The target is a carboxymuconolactone decarboxylase family protein from Actinomycetota.

Target sequence: MDQASSEQSSSTGQEITEAQARAARRTRGIERMSEIYNFEVGDGPGDFYGYTLEHLFGDIWERPGLSLRDRRLLLIGLMVADGLSDTLQVQLDSCLDKGDLSADDLEEIVVFLSHYAGWPKGAGLNNQVSTAIGRHNKKLAKQAEES

Starting minibinder sequence: SDDEDVSVEEVVDLLRIVIAAADESGDDYEGNISDESVRNFAESLVEKASPIAIRFFLNLLAADLSPEVREEFDELLEEALDQ

Structure prediction before any mutation:
Amino acid sequence: MDQASSEQSSSTGQEITEAQARAARRTRGIERMSEIYNFEVGDGPGDFYGYTLEHLFGDIWERPGLSLRDRRLLLIGLMVADGLSDTLQVQLDSCLDKGDLSADDLEEIVVFLSHYAGWPKGAGLNNQVSTAIGRHNKKLAKQAEES
Amino acid sequence: SDDEDVSVEEVVDLLRIVIAAADESGDDYEGNISDESVRNFAESLVEKASPIAIRFFLNLLAADLSPEVREEFDELLEEALDQ
């Protein structure tokens, strides 16, 4: 017979639907983005934000070939080279808070990238790293007071 | 200092602008974003993120706003971060 005798249709017997797969990527994207930036990221509308959650964080960041640390190093290099200072600051603060890169690591990155990106961009990075370390140390001091 | 100035209510208002604009445009975004979810997101941002990060994340949400709604959003964001 061409139809099942039950109310269940053949569509329910198939693999996860496209809609279900998209929703799963969105859930993973929220979780992954929250982990990377060390705070609760919420859902929201709009195609740009949707692709950010579903594709960038829910798929690309989930690929096994590079670690979180590896990807932060690539992004820091890219953002220094392109002069994306605000976006860079978010990454510097997040890596310290998450512990993927230490203050010592960031100081070594300043030394290294100054010789490839040039002195003006290296000096800018140095200032931003100092700001991030200062902010991070204040957080640690507050935690010590509360414990 | 700038760490203590951003209001949860101001961030909630900004998030609601984005959600309302999506509802009016007929966006195919089908998720239901509860008032509780909006507040939790706003609280997380205000509690954990720097003003630079707050601007970064709110601008991700604002990317698809029409020019008219975006102007309103930007004005309120500037006010929230300059307070």

Every structure and binding effect described here was computed, and none was measured.

In silico, the A63G mutant's affinity declined relative to the template, the best design so far and at this point the starting sequence. A63, in the binder's third helix, rested against the target's F48, which glycine only grazed. Losing the methyl group probably cost some hydrophobic contact, and glycine also tends to loosen a helix.

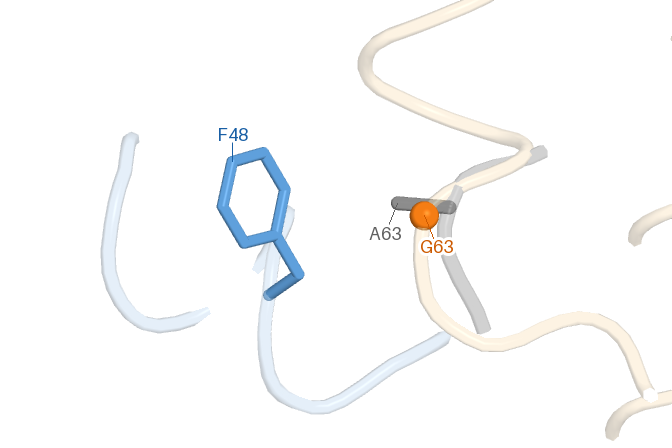
A63G beside the target's F48, with the old side chain in gray, the new one in orange and target residues in blue. The close-ups each come from a single predicted structure, whose polar contacts are dashed; some don't hold up in repeat predictions, and the text doesn't count them.

When F41A was introduced into the binder's second helix, predicted binding weakened. The phenylalanine lay against V41 and G42 in a target loop, while alanine made no lasting contact. A few contacts appeared elsewhere, but the binder's S44 lost its hydrogen bond to the backbone of target E40. The ring seemed to help seat this helix against the loop.

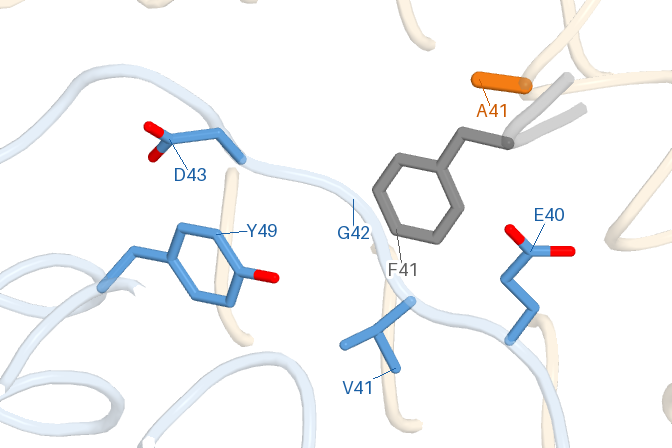
F41A with the target's E40, V41, G42, D43 and Y49.

For L60F, the affinity prediction was a decline from the template. In the third helix, L60 nestled against the target's F48 and Y49. Phenylalanine kept those partners and also reached the target's M33 and T52. Touching more residues did not help, perhaps because the rigid ring fitted this spot less comfortably than leucine.

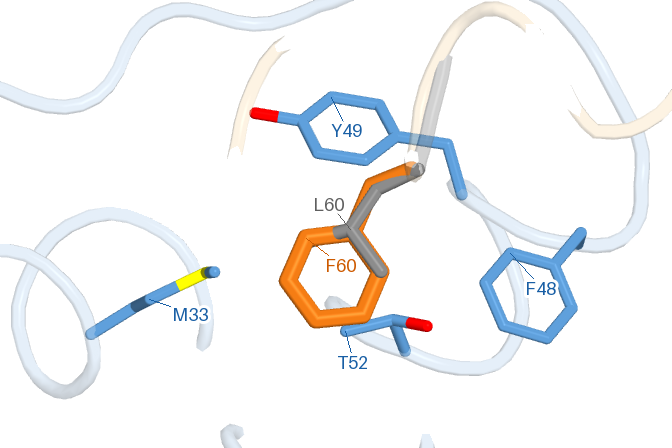
L60F among the target's M33, F48, Y49 and T52.

The computed affinity of I19L was on par with the template's, so the mutation was not kept. Both side chains touched the target's P45 from the binder's first helix. Either isomer apparently offered the proline ring enough nonpolar surface.

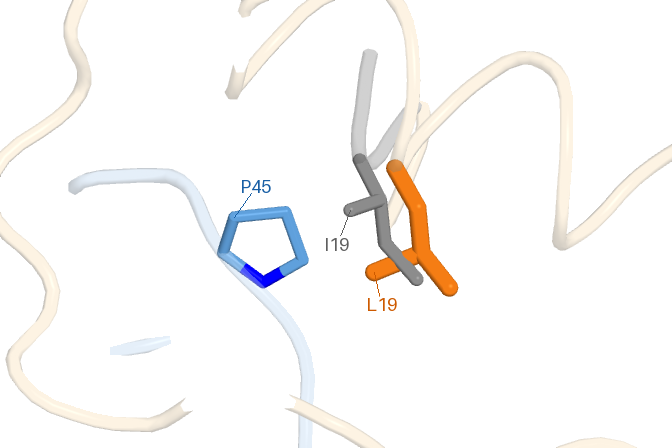
I19L next to the target's P45.

With L60V, modelled binding fell sharply. Valine still met the target's F48 and Y49, but the binder's neighboring L61 lost touch with target G44. Valine is shorter than leucine and less at home in a helix, either of which may have mattered. With phenylalanine also doing worse, position 60 appeared to need leucine's particular size and shape.

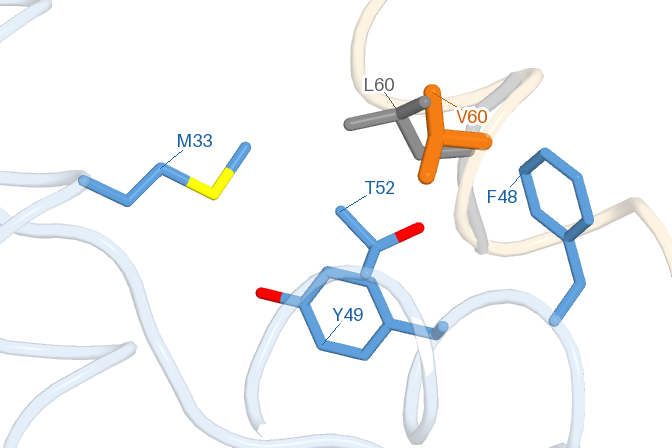
L60V with the target's M33, F48, Y49 and T52.

S44F brought a large drop in predicted affinity. This second-helix serine sat against the target's E40 and hydrogen-bonded to its backbone. The mutant could not be placed on the target with confidence, so its contacts are unknown. Phenylalanine has no hydroxyl to make that bond and may have been too bulky so close to the target's main chain.

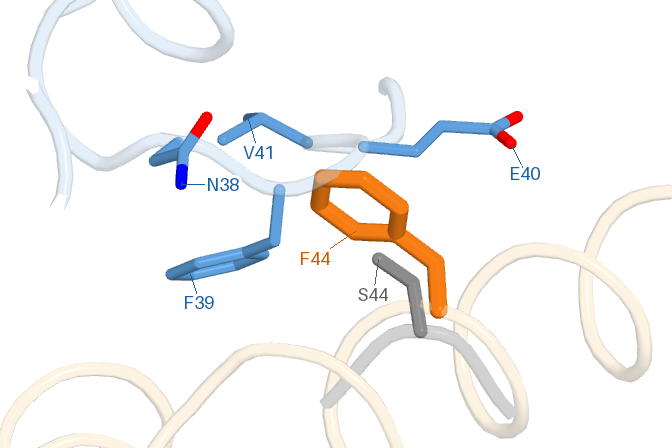
S44F, overlaid on the template's pose, near the target's N38, F39, E40 and V41.

In silico, the D64L mutant bound less well than the template. D64, in the loop after the binder's third helix, hydrogen-bonded to the backbone of the target's D47 and F48. Leucine touched the target's P45 and G46 but lost those bonds. Backbone NH groups at the start of a helix, as here, are natural partners for a carboxylate, and a hydrocarbon cannot satisfy them.

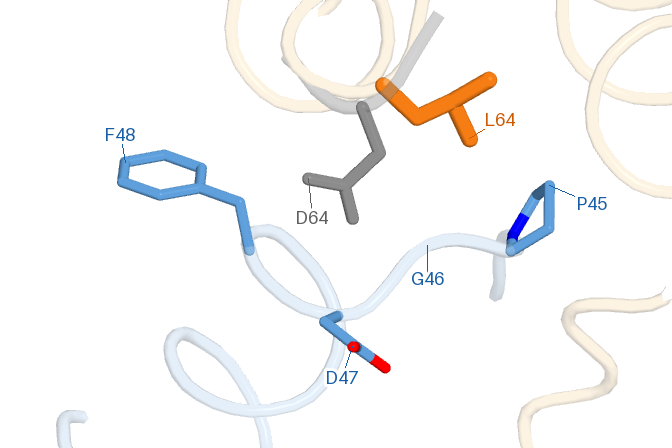
D64L with the target's P45, G46, D47 and F48.

When F57Y was introduced, predicted binding improved, and this mutant became the template. From the third helix, F57 contacted the target's M33, Y37 and F39. Tyrosine kept M33 and F39, traded Y37 for V41 and Y49, and formed hydrogen bonds to Y49 and the backbone of G42. The added hydroxyl likely paid off by finding polar partners while the ring stayed in hydrophobic company. Contacts also shifted elsewhere, with the binder's E30 gaining a backbone hydrogen bond to target D43.

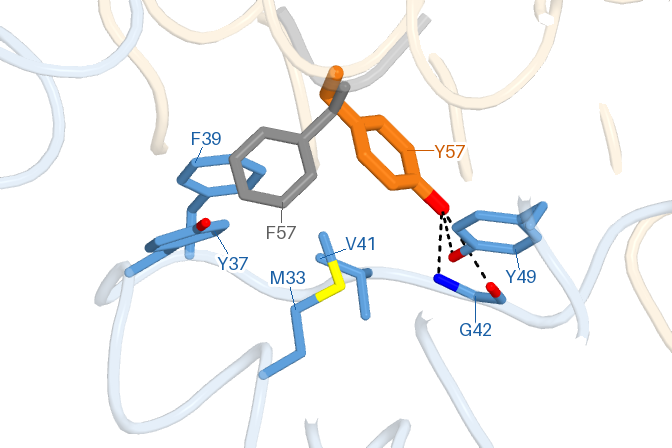
F57Y among the target's M33, Y37, F39, V41, G42 and Y49.

For L45K, the affinity prediction was a step down from the new template. L45, in the second helix, leaned on the target's F39. Lysine kept that contact and added a hydrogen bond to the backbone of target E40, but the binder's F41 lost target G42 and its Y57 lost target M33. The new bond apparently did not make up for putting a charge into this hydrophobic cluster.

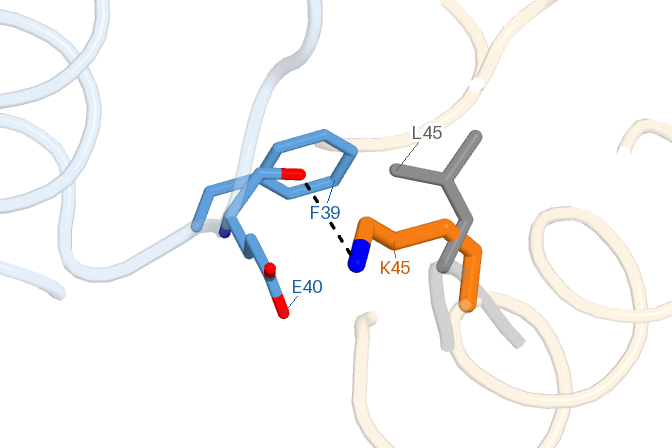
L45K beside the target's F39 and E40.

The computed affinity of I52E was level with the template's, and the mutation was not carried forward. Early in the third helix, both isoleucine and glutamate lay against the target's D86 and Q89. Glutamate formed a salt bridge with target R135 but also came close to the negatively charged target D93. Attraction and repulsion may have roughly canceled.

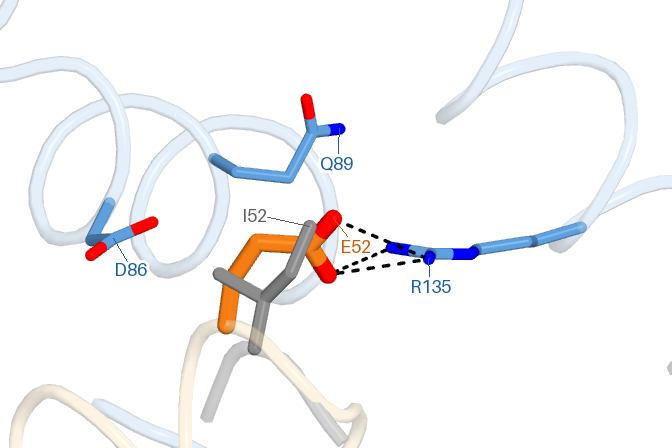
I52E with the target's D86, Q89 and R135.

With L61P, modelled binding dropped steeply. L61 rested on the target's Y49, whereas the proline mutant had no reliable predicted placement. Proline lacks the backbone NH that a helix relies on, so it plausibly distorted the third helix, which carried much of the interface.

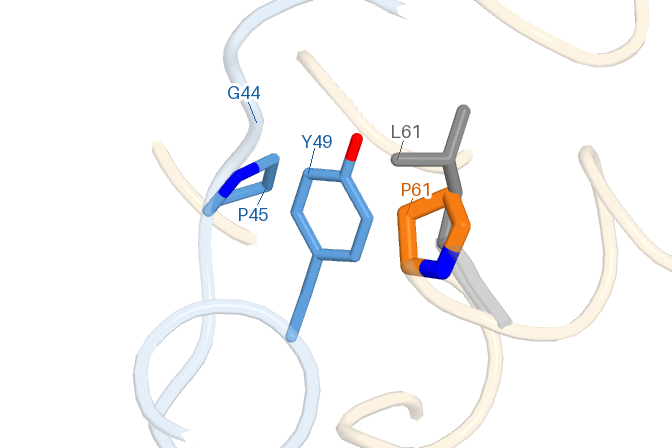
L61P, overlaid on the template's pose, near the target's G44, P45 and Y49.

F41Y lowered the predicted affinity. Tyrosine hydrogen-bonded to the backbone of the target's E40 and G42, but gave up the contact that phenylalanine had made with target V41. The same added hydroxyl that helped at binder position 57 did not help here, possibly because reaching its partners pulled the ring off its hydrophobic support.

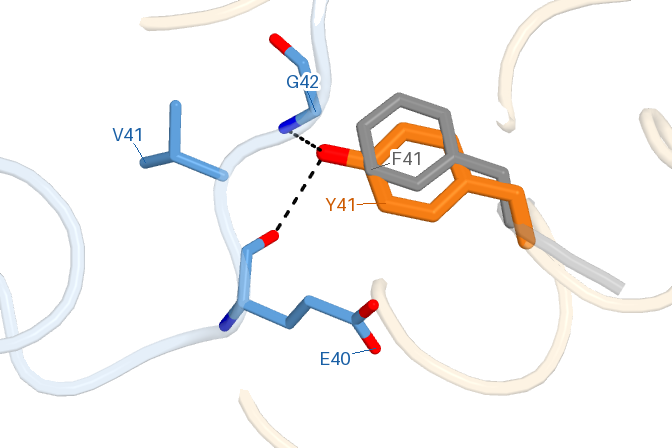
F41Y with the target's E40, V41 and G42.

In silico, V18F also fell short of the template's affinity. Valine and phenylalanine both touched the target's P45 from the first helix, but in the mutant the binder's Y29 and E30 lost their hold on target D43. The larger ring may have nudged the binder loop carrying those residues out of place.

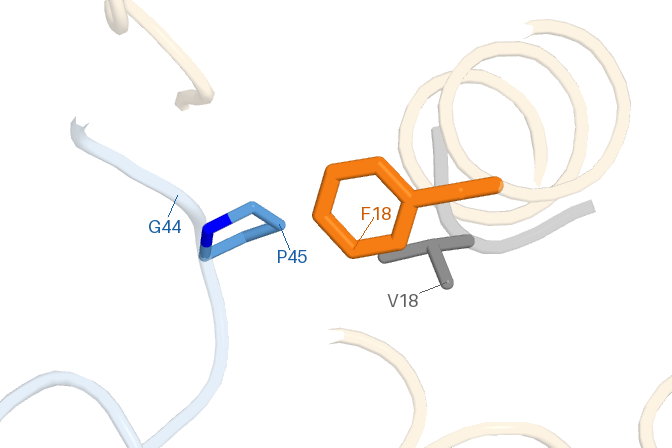
V18F beside the target's G44 and P45.

When D64N was introduced, predicted binding declined greatly. Asparagine stayed against the target's G46, but the hydrogen bonds to the backbone of target D47 and F48 disappeared. Since asparagine is nearly the same shape as aspartate, this and the leucine result pointed to the charged carboxylate as the important feature.

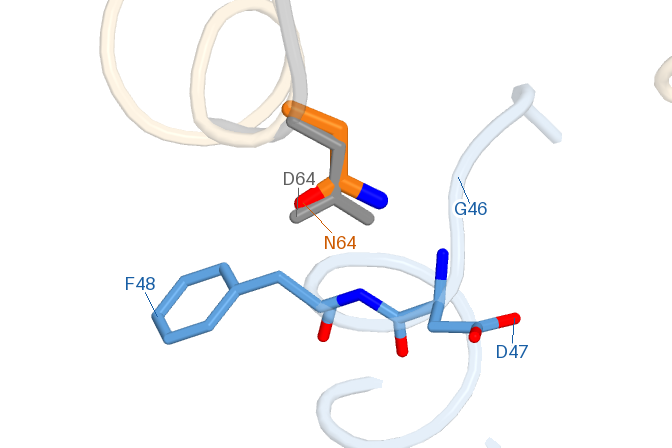
D64N with the target's G46, D47 and F48.

For S25R, the affinity prediction was an improvement, and the mutation joined F57Y in the template. This first-helix serine had no consistent target contact, and arginine only brushed the target's G46. The larger change came in the following binder loop. Its D27, Y29 and E30 gave up contacts, while N32 hydrogen-bonded to the backbone of target D43 and I33 settled against target G42.

The benefit may therefore have been indirect, or may have reflected a positive charge near an acidic target loop. Similar loop contacts had appeared with I52E without a predicted gain, so they were probably not the whole explanation.

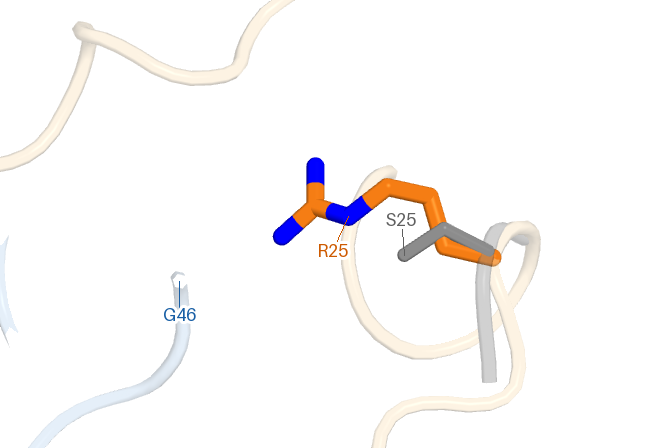
S25R near the target's G46.

The computed affinity of F41W was below that of the updated template. Tryptophan shifted from the target's V41 and G42 to G42, D43 and G44, and the binder's N32 and I33 lost their main-chain hydrogen bonds with target D43. The bigger ring seemed to intrude on the binder's own loop. Like alanine and tyrosine, it also failed to keep the contact with target V41.

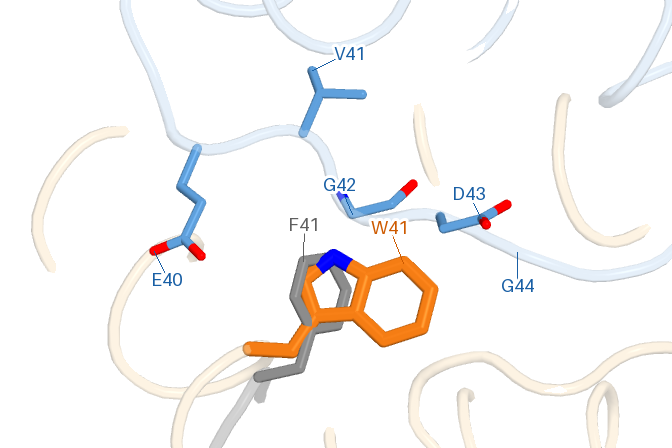
F41W with the target's E40, V41, G42, D43 and G44.

With A49L, modelled binding was much weaker. A49 sat in the turn between the binder's second and third helices, against the target's F39. Leucine still touched F39, but the binder's N32 and I33 lost contacts with target D43 and G42. Extra bulk in a tight spot may have shifted the binder enough to loosen that more distant grip.

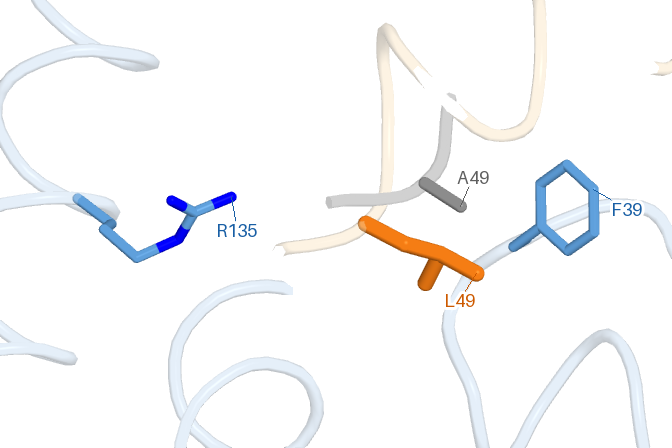
A49L with the target's F39 and R135.

L61P, tried again on the template that now included S25R, once more caused a large loss of predicted affinity. This time the complex could be modelled, and proline touched the target's Y49 as leucine had. Some contacts formed elsewhere, but the binder's N32 lost its hydrogen bonds to target D43 and its I33 left target G42. A distorted helix remained the likely cause.

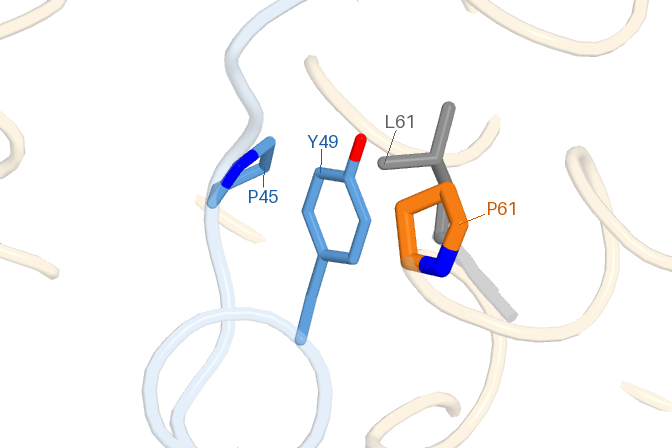
L61P beside the target's P45 and Y49.

In silico, the V8L mutant's affinity matched the template's, and the mutation was left out. Neither valine nor leucine at this first-helix position made sustained contact with the target, so a conservative swap had little to act on.

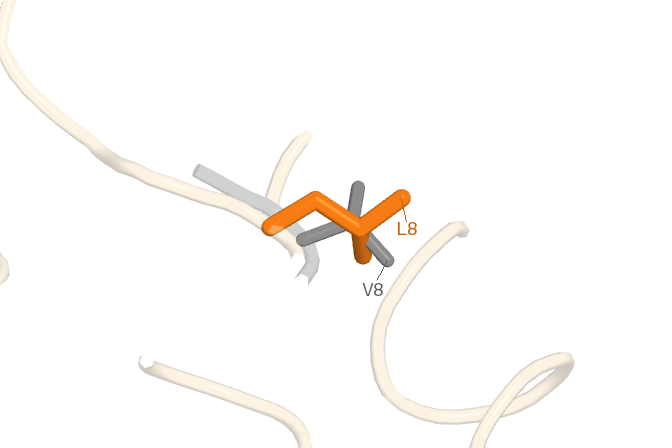
V8L, with no target residue close enough to be drawn.

The best design overall was S25R+F57Y. It was predicted to bind far better than the starting minibinder, with a confidently modelled interface.

Final sequence: SDDEDVSVEEVVDLLRIVIAAADERGDDYEGNISDESVRNFAESLVEKASPIAIRFYLNLLAADLSPEVREEFDELLEEALDQ

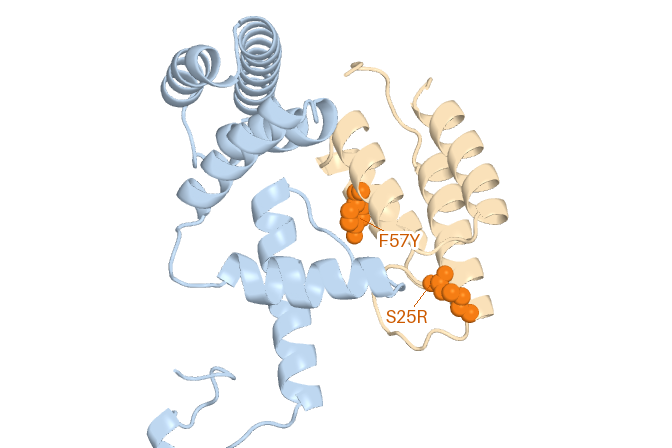
The whole final complex, with the target in pale blue, the binder in pale orange and the side chains that differ from the start as orange spheres.

Taken together, the predictions favored a binder that combined close hydrophobic packing with hydrogen bonds to the target's exposed backbone, from F39 through Y49. On the binder's third helix, that meant tyrosine at 57 to reach the target's G42 and Y49, leucine at 60 and 61, and alanine at 63 against target F48. Just beyond the helix, aspartate at 64 was preferred for the backbone of target D47 and F48.

Around the target's F39 to G42, the predictions favored binder phenylalanine at 41, leucine at 45 and small residues at 44 and 49. The binder's V18 and A22 covered target P45, while its N32 and I33 held the backbone of target D43. Arginine was preferred at binder position 25 despite little direct contact, and positions 8, 19 and 52 tolerated the swaps tried.

The changes to avoid, by these predictions, were extra bulk at binder positions 18, 41, 44, 49 or 60, smaller side chains at 41, 60 or 63, lysine at 45, proline at 61 and loss of the carboxylate at 64. A new hydrogen bond was no guarantee of better predicted binding, and seemed to help only when the surrounding packing held up.